The starting design was a 69-residue minibinder of two helices, and it had no reliably predicted position on its target, a DUF192 domain-containing protein from Actinomycetota. All structures and effects on binding here were computed from predicted interfaces, not measured.

Target: MSLRSTQIAVAAAAALVAACGAASTDDRSVNTPPGPVGFPRQVLLVSSQDAEASGSLPLERCVWVASTAEQRRQGLMNVDSMGGADGMVFVQDQPTSGAFWMKDTFLPLSIAFFGGDGLFIDAVDMAPCMSESDSDCLRYPTPSNYLLALEVHQGELQRFGVGEGSAVALNDRSCSASTIE

Starting design: ETLEERAKKIKSKVEILLKDAERFMENLENTSDDGERETYREHIIYVLTQAEHLFEKYLEVLEEIEEEQ

Computed backbone of the complex, before any changes:
């Protein structure tokens, strides 16, 4: 009776030691869905209309950055999560125009457009498109001469700090975590 | 990719689109701006139309599975 009970207890303790090693790798970044792959993360500075008028410090947001043609084309296609960032910014080399679409994009998104001066132009909500036919996907015209577009979870622009009279500036500092609670 | 795996992926997409439609209906109920309400109505129809087309594709894959037996 006593010998069997003692040996079993010692064997159970050895299994717990192995579990401790695994627990050291279990931080929030490991357990978060990965988000988009192949994009750097940078700080986006965001100022509201009131903050611009009063000289208040801008909000700091963490965003994925799509600055190459291939990165802009990929965007948030085929991702289930924003991952460790608050949104994605699409950066043009020059002010431009065109259209966005939601091909193969599962997340409902809001998009906001900013000019070369970093000032807010317009925003629109976009619905997912998972059709096998590209002609079924809506095209969302861009305003003329936008330089930067910001995508966030649909309905989150106000919490992000973006709306009429707001301004943004992309900072070259990297970031690694969402800033919106 | 097996036919069973393809069927699972299509079914998952249909489920996502139905959940999106439900969210848009909740948003429609919670906004009073006429422009926003019209956008939510359009988005509801848009995602439901896609879900219906994908469901038809799902049924086609299920028939192919039965035919391979």
């Amino acid at each position: 009776m006593s010998l069997r009970s003692t040996q079993i207890a010692v064997a159970a303790a050895a299994a717990l030691v192995a579990a401790c090693g695994a627990a050291s790798t279990d931080d929030r970044s490991v357990n978060t869905p990965p988000g988009p792959v192949g994009f750097p993360r940078q700080v986006l500075l965001v100022s509201s209309q009131d903050a611009e008028a009063s000289g208040s410090l801008p909000l700091e947001r963490c965003v994925w950055v799509a600055s190459t043609a291939e990165q802009r084309r990929q965007g948030l296609m085929n991702v289930d999560s924003m991952g460790g960032a608050d949104g994605m910014v699409f950066v043009q080399d020059q002010p431009t125009s065109g259209a966005f679409w939601m091909k193969d994009t599962f997340l409902p998104l809001s998009i906001a457009f900013f000019g070369g001066d970093g000032l807010f132009i317009d925003a629109v909500d976009m619905a997912p498109c998972m059709s096998e036919s590209d002609s079924d996907c809506l095209r969302y015209p861009t305003p003329s001469n936008y330089l930067l577009a910001l995508e966030v979870h649909q309905g989150e622009l106000q919490r992000f700090g973006v709306g009429e009279g707001s301004a943004v500036a992309l900072n070259d500092r990297s970031c690694s975590a969402s800033t919106i609670e | 990719e097996t036919l069973e795996e393809r069927a699972k992926k299509i079914k998952s997409k249909v489920e996502i689109l139905l959940k999106d439609a439900e969210r848009f209906m909740e948003n429609l109920e919670n906004t009073s701006d006429d422009g926003e309400r019209e956008t939510y109505r359009e988005h509801i129809i848009y995602v439901l139309t896609q879900a219906e087309h994908l469901f038809e594709k799902y049924l086609e894959v299920l028939e192919e599975i039965e035919e391979e037996q």

In terms of binding the target, the first swap, Y46I on helix 2, presumably made the binder inferior to the start. It replaced a hydroxyl-bearing ring with a shorter, branched hydrocarbon. Neither version could be placed with confidence, so there were no contacts to explain the drop, and the start remained the running best.

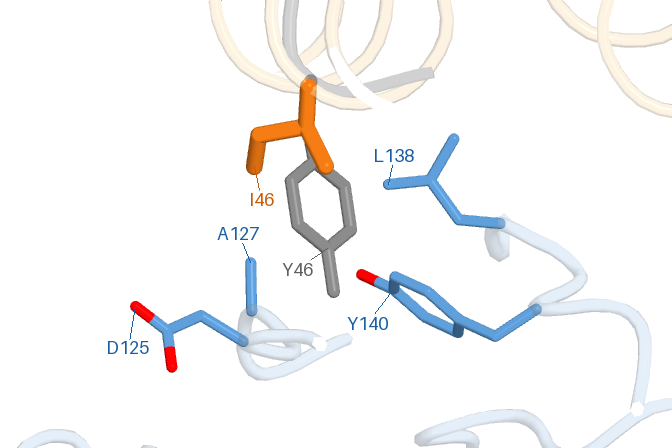
Y46I near target D125, A127, L138 and Y140, with the old side chain gray, the new one orange and target residues blue, as in all close-ups. In every panel, a dashed line is a polar contact in that particular model; the text goes by what most predictions agree on, which may be fewer bonds.

Against the running best, Y46D was predicted to leave a poorer binder, again without a settled position. Since neither a hydrocarbon nor a small acid could stand in for it, the tyrosine may have mattered for its reach, ring or hydroxyl. It stayed.

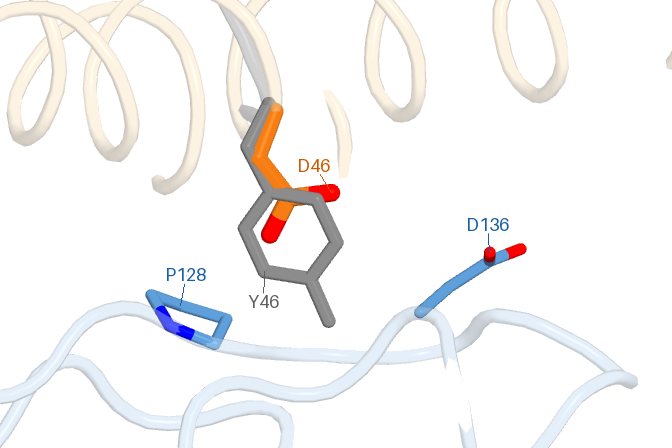
Y46D with target P128 and D136.

In the D20A mutant, predicted recognition of the target was far better. The binder now took a definite position, with A20 on helix 1 resting against target P128. Burying a carboxylate against a proline ring costs hydration and offers no compensating charge, so a small methyl group probably suited the spot much better. This became the running best.

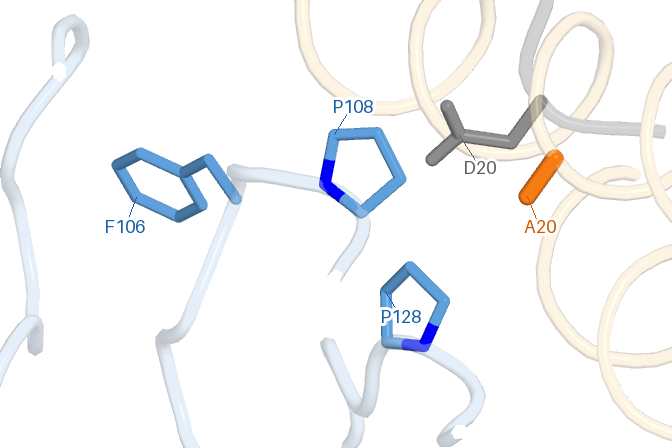
D20A with target F106, P108 and P128.

Together, E36M, H43Q and K57F on helix 2 left the modelled hold on the target far looser than the running best's. Binder K57 had formed a salt bridge with target E132, whereas F57 merely lay against that acid. Q43 kept the histidine's hydrogen bond to the target D125 backbone and its contact with A127, but traded target Y140 for a hydrogen bond to Q154. M36 brushed target D125, where the glutamate had had no steady partner. The binder also shifted. The lost charge pair was a plausible cost, but this mutant could not apportion blame, and it was dropped.

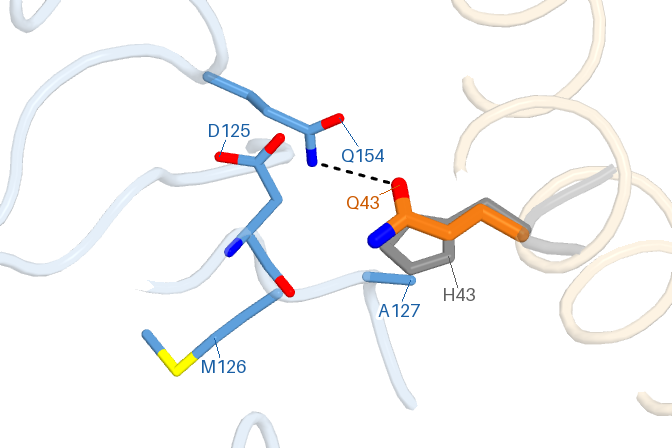
H43Q within the triple mutant, with target D125, M126, A127 and Q154.

The mutant carrying H43Q alone was expected to bind more tightly than the running best. The glutamine gave up the histidine's hydrogen bonds to target D125 and Y140, stayed against A127 and bonded to Q154. As the binder shifted, its R23 left target P108, its F24 settled onto P108 and P128, and its Y46 gained a hydrogen bond to the target D136 backbone. The flexible amide seemingly allowed a better seating, which suggested that E36M, K57F or the combination had caused the previous loss. H43Q was carried forward.

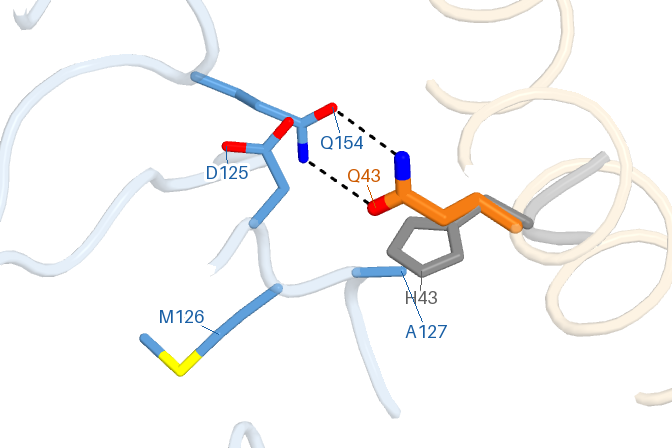
H43Q alone, with target D125, M126, A127 and Q154.

For binding, K57N presumably put the design on par with the running best. In this seating the lysine only grazed target E132, as did the asparagine, so there was apparently little to lose. Binder L54 picked up a contact with E132 to no evident benefit, and K57 stayed.

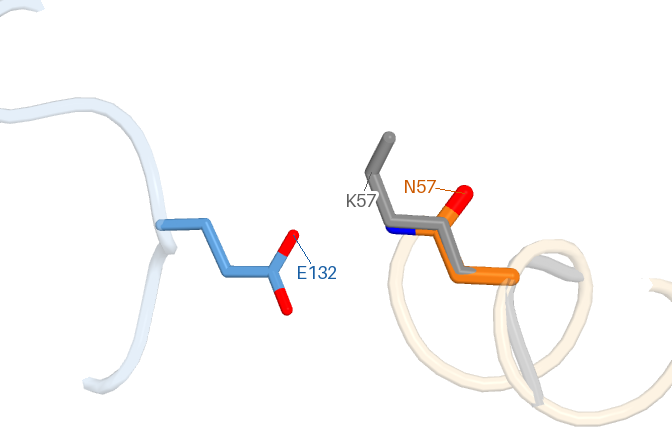
K57N beside target E132.

Compared with the running best, L17F was predicted to give a much poorer binder. The helix 1 leucine had nestled against target M130, and with phenylalanine the binder could no longer be placed reliably. Both side chains are hydrophobic, so the likely trouble was a broad, rigid ring in a space that fitted leucine. L17 was retained.

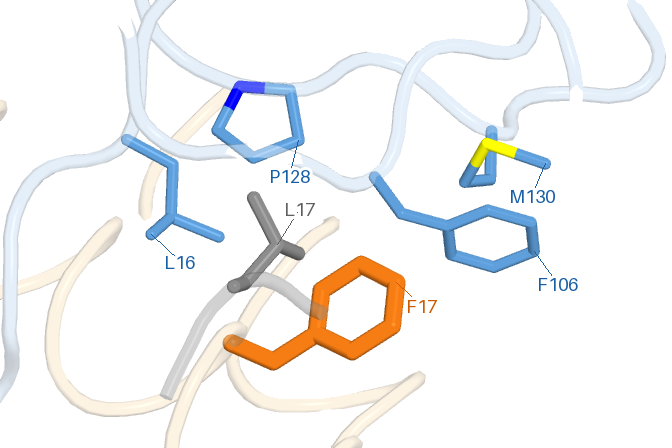
L17F with target L16, F106, P128 and M130.

In the mutant combining K11I, F24V and F55G, computed recognition of the target was intact. Binder F24 had covered target P108, A127 and P128, while valine reached only P108. Position 11 lost a glancing touch on target L16, and position 55 had no steady partner before or after. The binder shifted, bringing its A20 and R23 onto target P108 and its N27 into a hydrogen bond with the Q154 backbone, while its Q50 and L54 slipped off target C129 and M130, respectively. Gains may have balanced losses, and the running best stood.

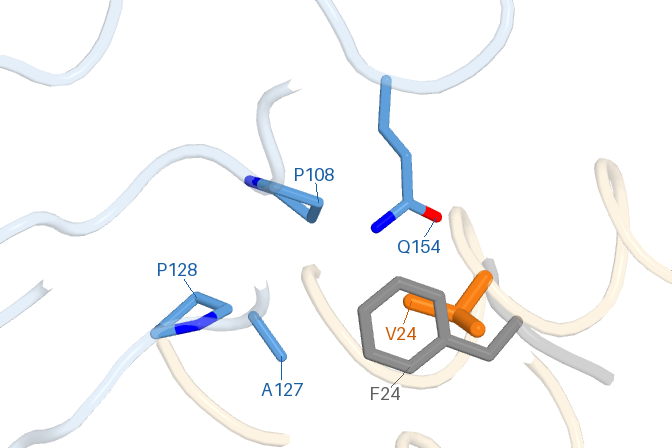
F24V with target P108, A127, P128 and Q154.

K13A, L54F and K57L together left the predicted grip far looser than the running best's, with no dependable placement. Binder K13 and L54 had met target M130 from their separate helices, and K57 had skimmed E132. Trimming one neighbor of the methionine while enlarging another may have spoiled the fit, though the swaps were not separated. None was kept.

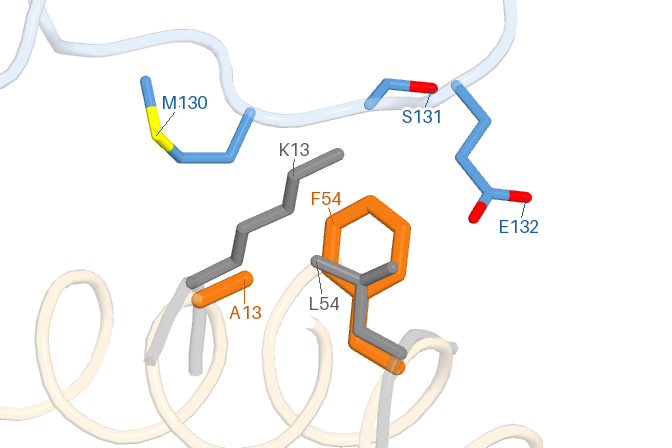
L54F and K13A laid onto the earlier pose, with target M130, S131 and E132.

The K13R mutant was expected to bind less tightly than the running best. Arginine preserved the lysine's packing against target M130, and added a hydrogen bond to its backbone and a salt bridge to target D104. However, the binder shifted and its Q43 lost the bond to target Q154. Local gains had perhaps come at the expense of the overall seating, and lysine stayed.

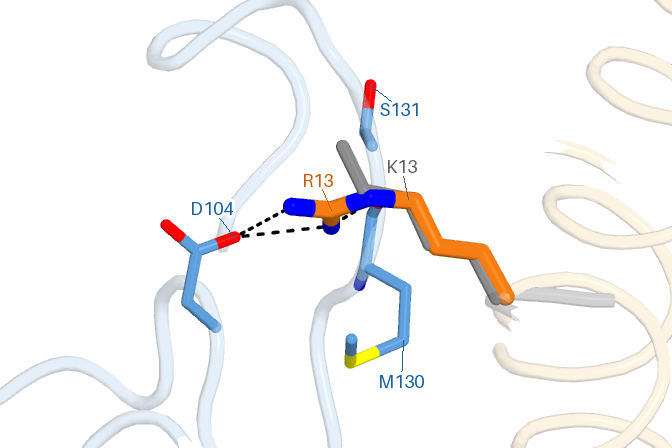
K13R with target D104, M130 and S131.

As a binder of this target, the mutant with I10L, S12F and H53K was presumably superior to the running best. None of the three original residues had made steady contact. Now F12 on helix 1 lay against target F106, while L10 just reached target E132 and K53 just reached D136. Pairing two aromatic rings buries nonpolar surface and looked the likeliest contribution, but no mutant isolated it. All three swaps were carried forward.

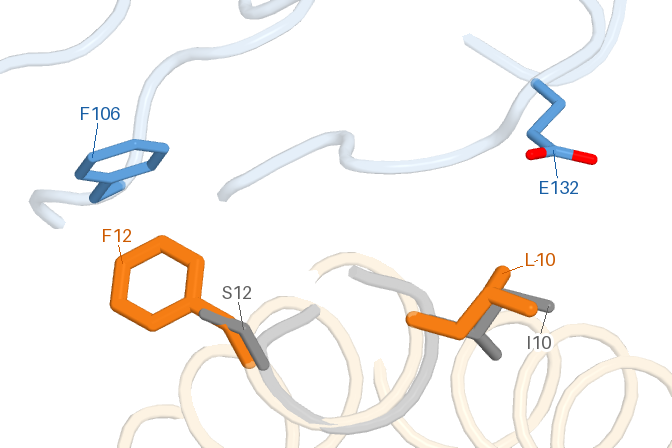
S12F and I10L with target F106 and E132.

Against this running best, K13H was predicted to leave a poorer binder. Histidine still touched target M130, but the bond from binder Q43 to target Q154 disappeared, as did a salt bridge that binder K57 was by then making with E132. As with arginine, the cost seemed to arise elsewhere along the interface, and K13 was kept.

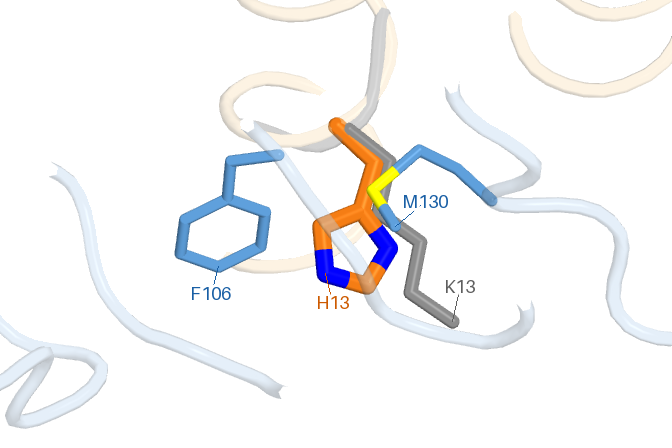
K13H with target F106 and M130.

With L3N, F24A and V47N combined, modelled recognition was far poorer, and the binder had no trustworthy position. Its L3 had made no steady contact, V47 had lightly touched target A127 and P128, and F24 had covered both of those and P108. Stripping nonpolar surface from opposite the prolines was a reasonable explanation, though any of the swaps could have contributed. The running best was unchanged.

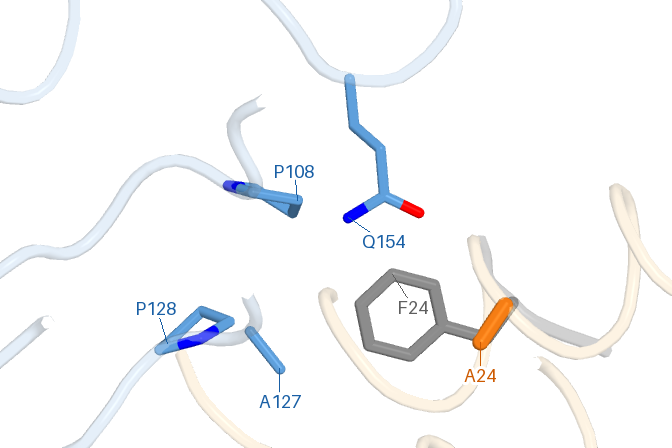
F24A within the triple mutant, laid onto the earlier pose with target P108, A127, P128 and Q154.

F24A by itself left the computed hold far looser than the running best's. Alanine kept none of the ring's contacts, so this swap was enough for a large loss. Valine had been tolerated here alongside other swaps and had still reached target P108, suggesting that the position needed some hydrophobic bulk, though not necessarily a ring. F24 stayed.

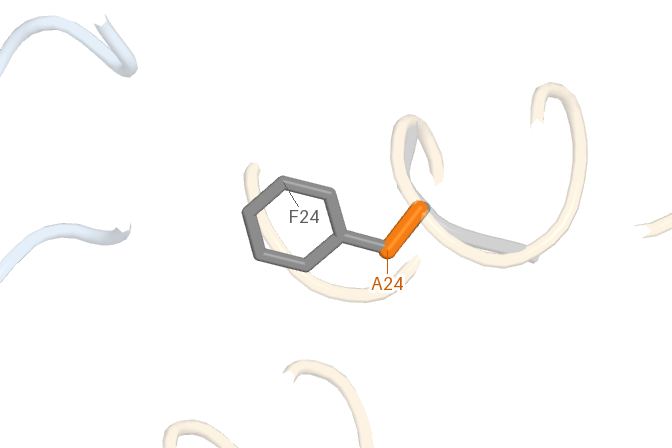
F24A alone, with the old binder laid onto the new pose.

The Q50M mutant was expected to bind less tightly than the running best. On helix 2, the glutamine had hydrogen-bonded to the backbone of target P128, M130 and S131 while leaning on C129. Methionine touched C129, M130 and S131 but made none of those bonds. Exposed loop backbone favors polar partners, and packing alone probably could not compensate, so Q50 was retained.

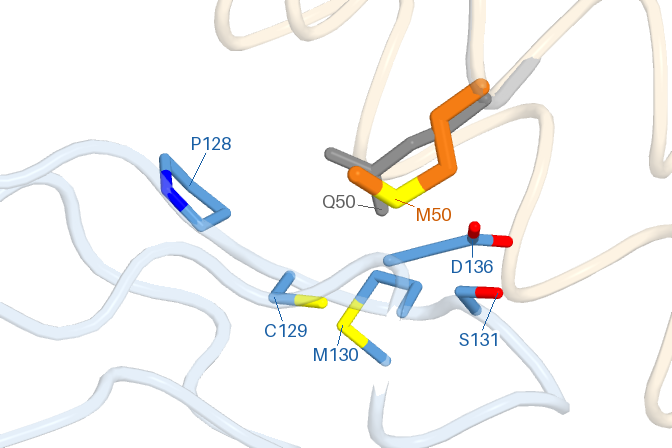
Q50M with target P128, C129, M130, S131 and D136.

The best design overall carried I10L, S12F, D20A, H43Q and H53K. It had a confidently modelled interface and was predicted to bind far better than the start.

Final design: ETLEERAKKLKFKVEILLKAAERFMENLENTSDDGERETYREQIIYVLTQAEKLFEKYLEVLEEIEEEQ

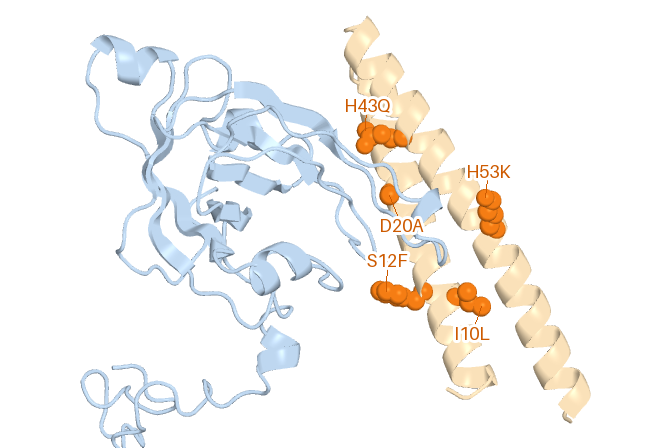
The final complex, with the target pale blue, the binder pale orange and side chains that differ from the start as orange spheres.

The predictions favored a binder that covered the target's nonpolar loop residues with closely fitted side chains. On helix 1, that meant a small, uncharged residue at 20 against target P128 and a substantial hydrophobe at 24 over P108, A127 and P128. Binder K13, I16, L17 and L54 gathered around target M130, while I16 and the aromatic F12 met target F106.

Helix 2 supplied most of the polar chemistry: glutamine at 43 for target Q154, tyrosine at 46 for the D136 and L138 backbone, and glutamine at 50 for the backbone around M130. Binder R6 and K57 paired with target E132, although the charge at 57 had been dispensable in an earlier design. The predictions argued against aspartate at 20, alanine at 24, phenylalanine at 17, arginine or histidine at 13, and giving up the tyrosine at 46 or the amide at 50.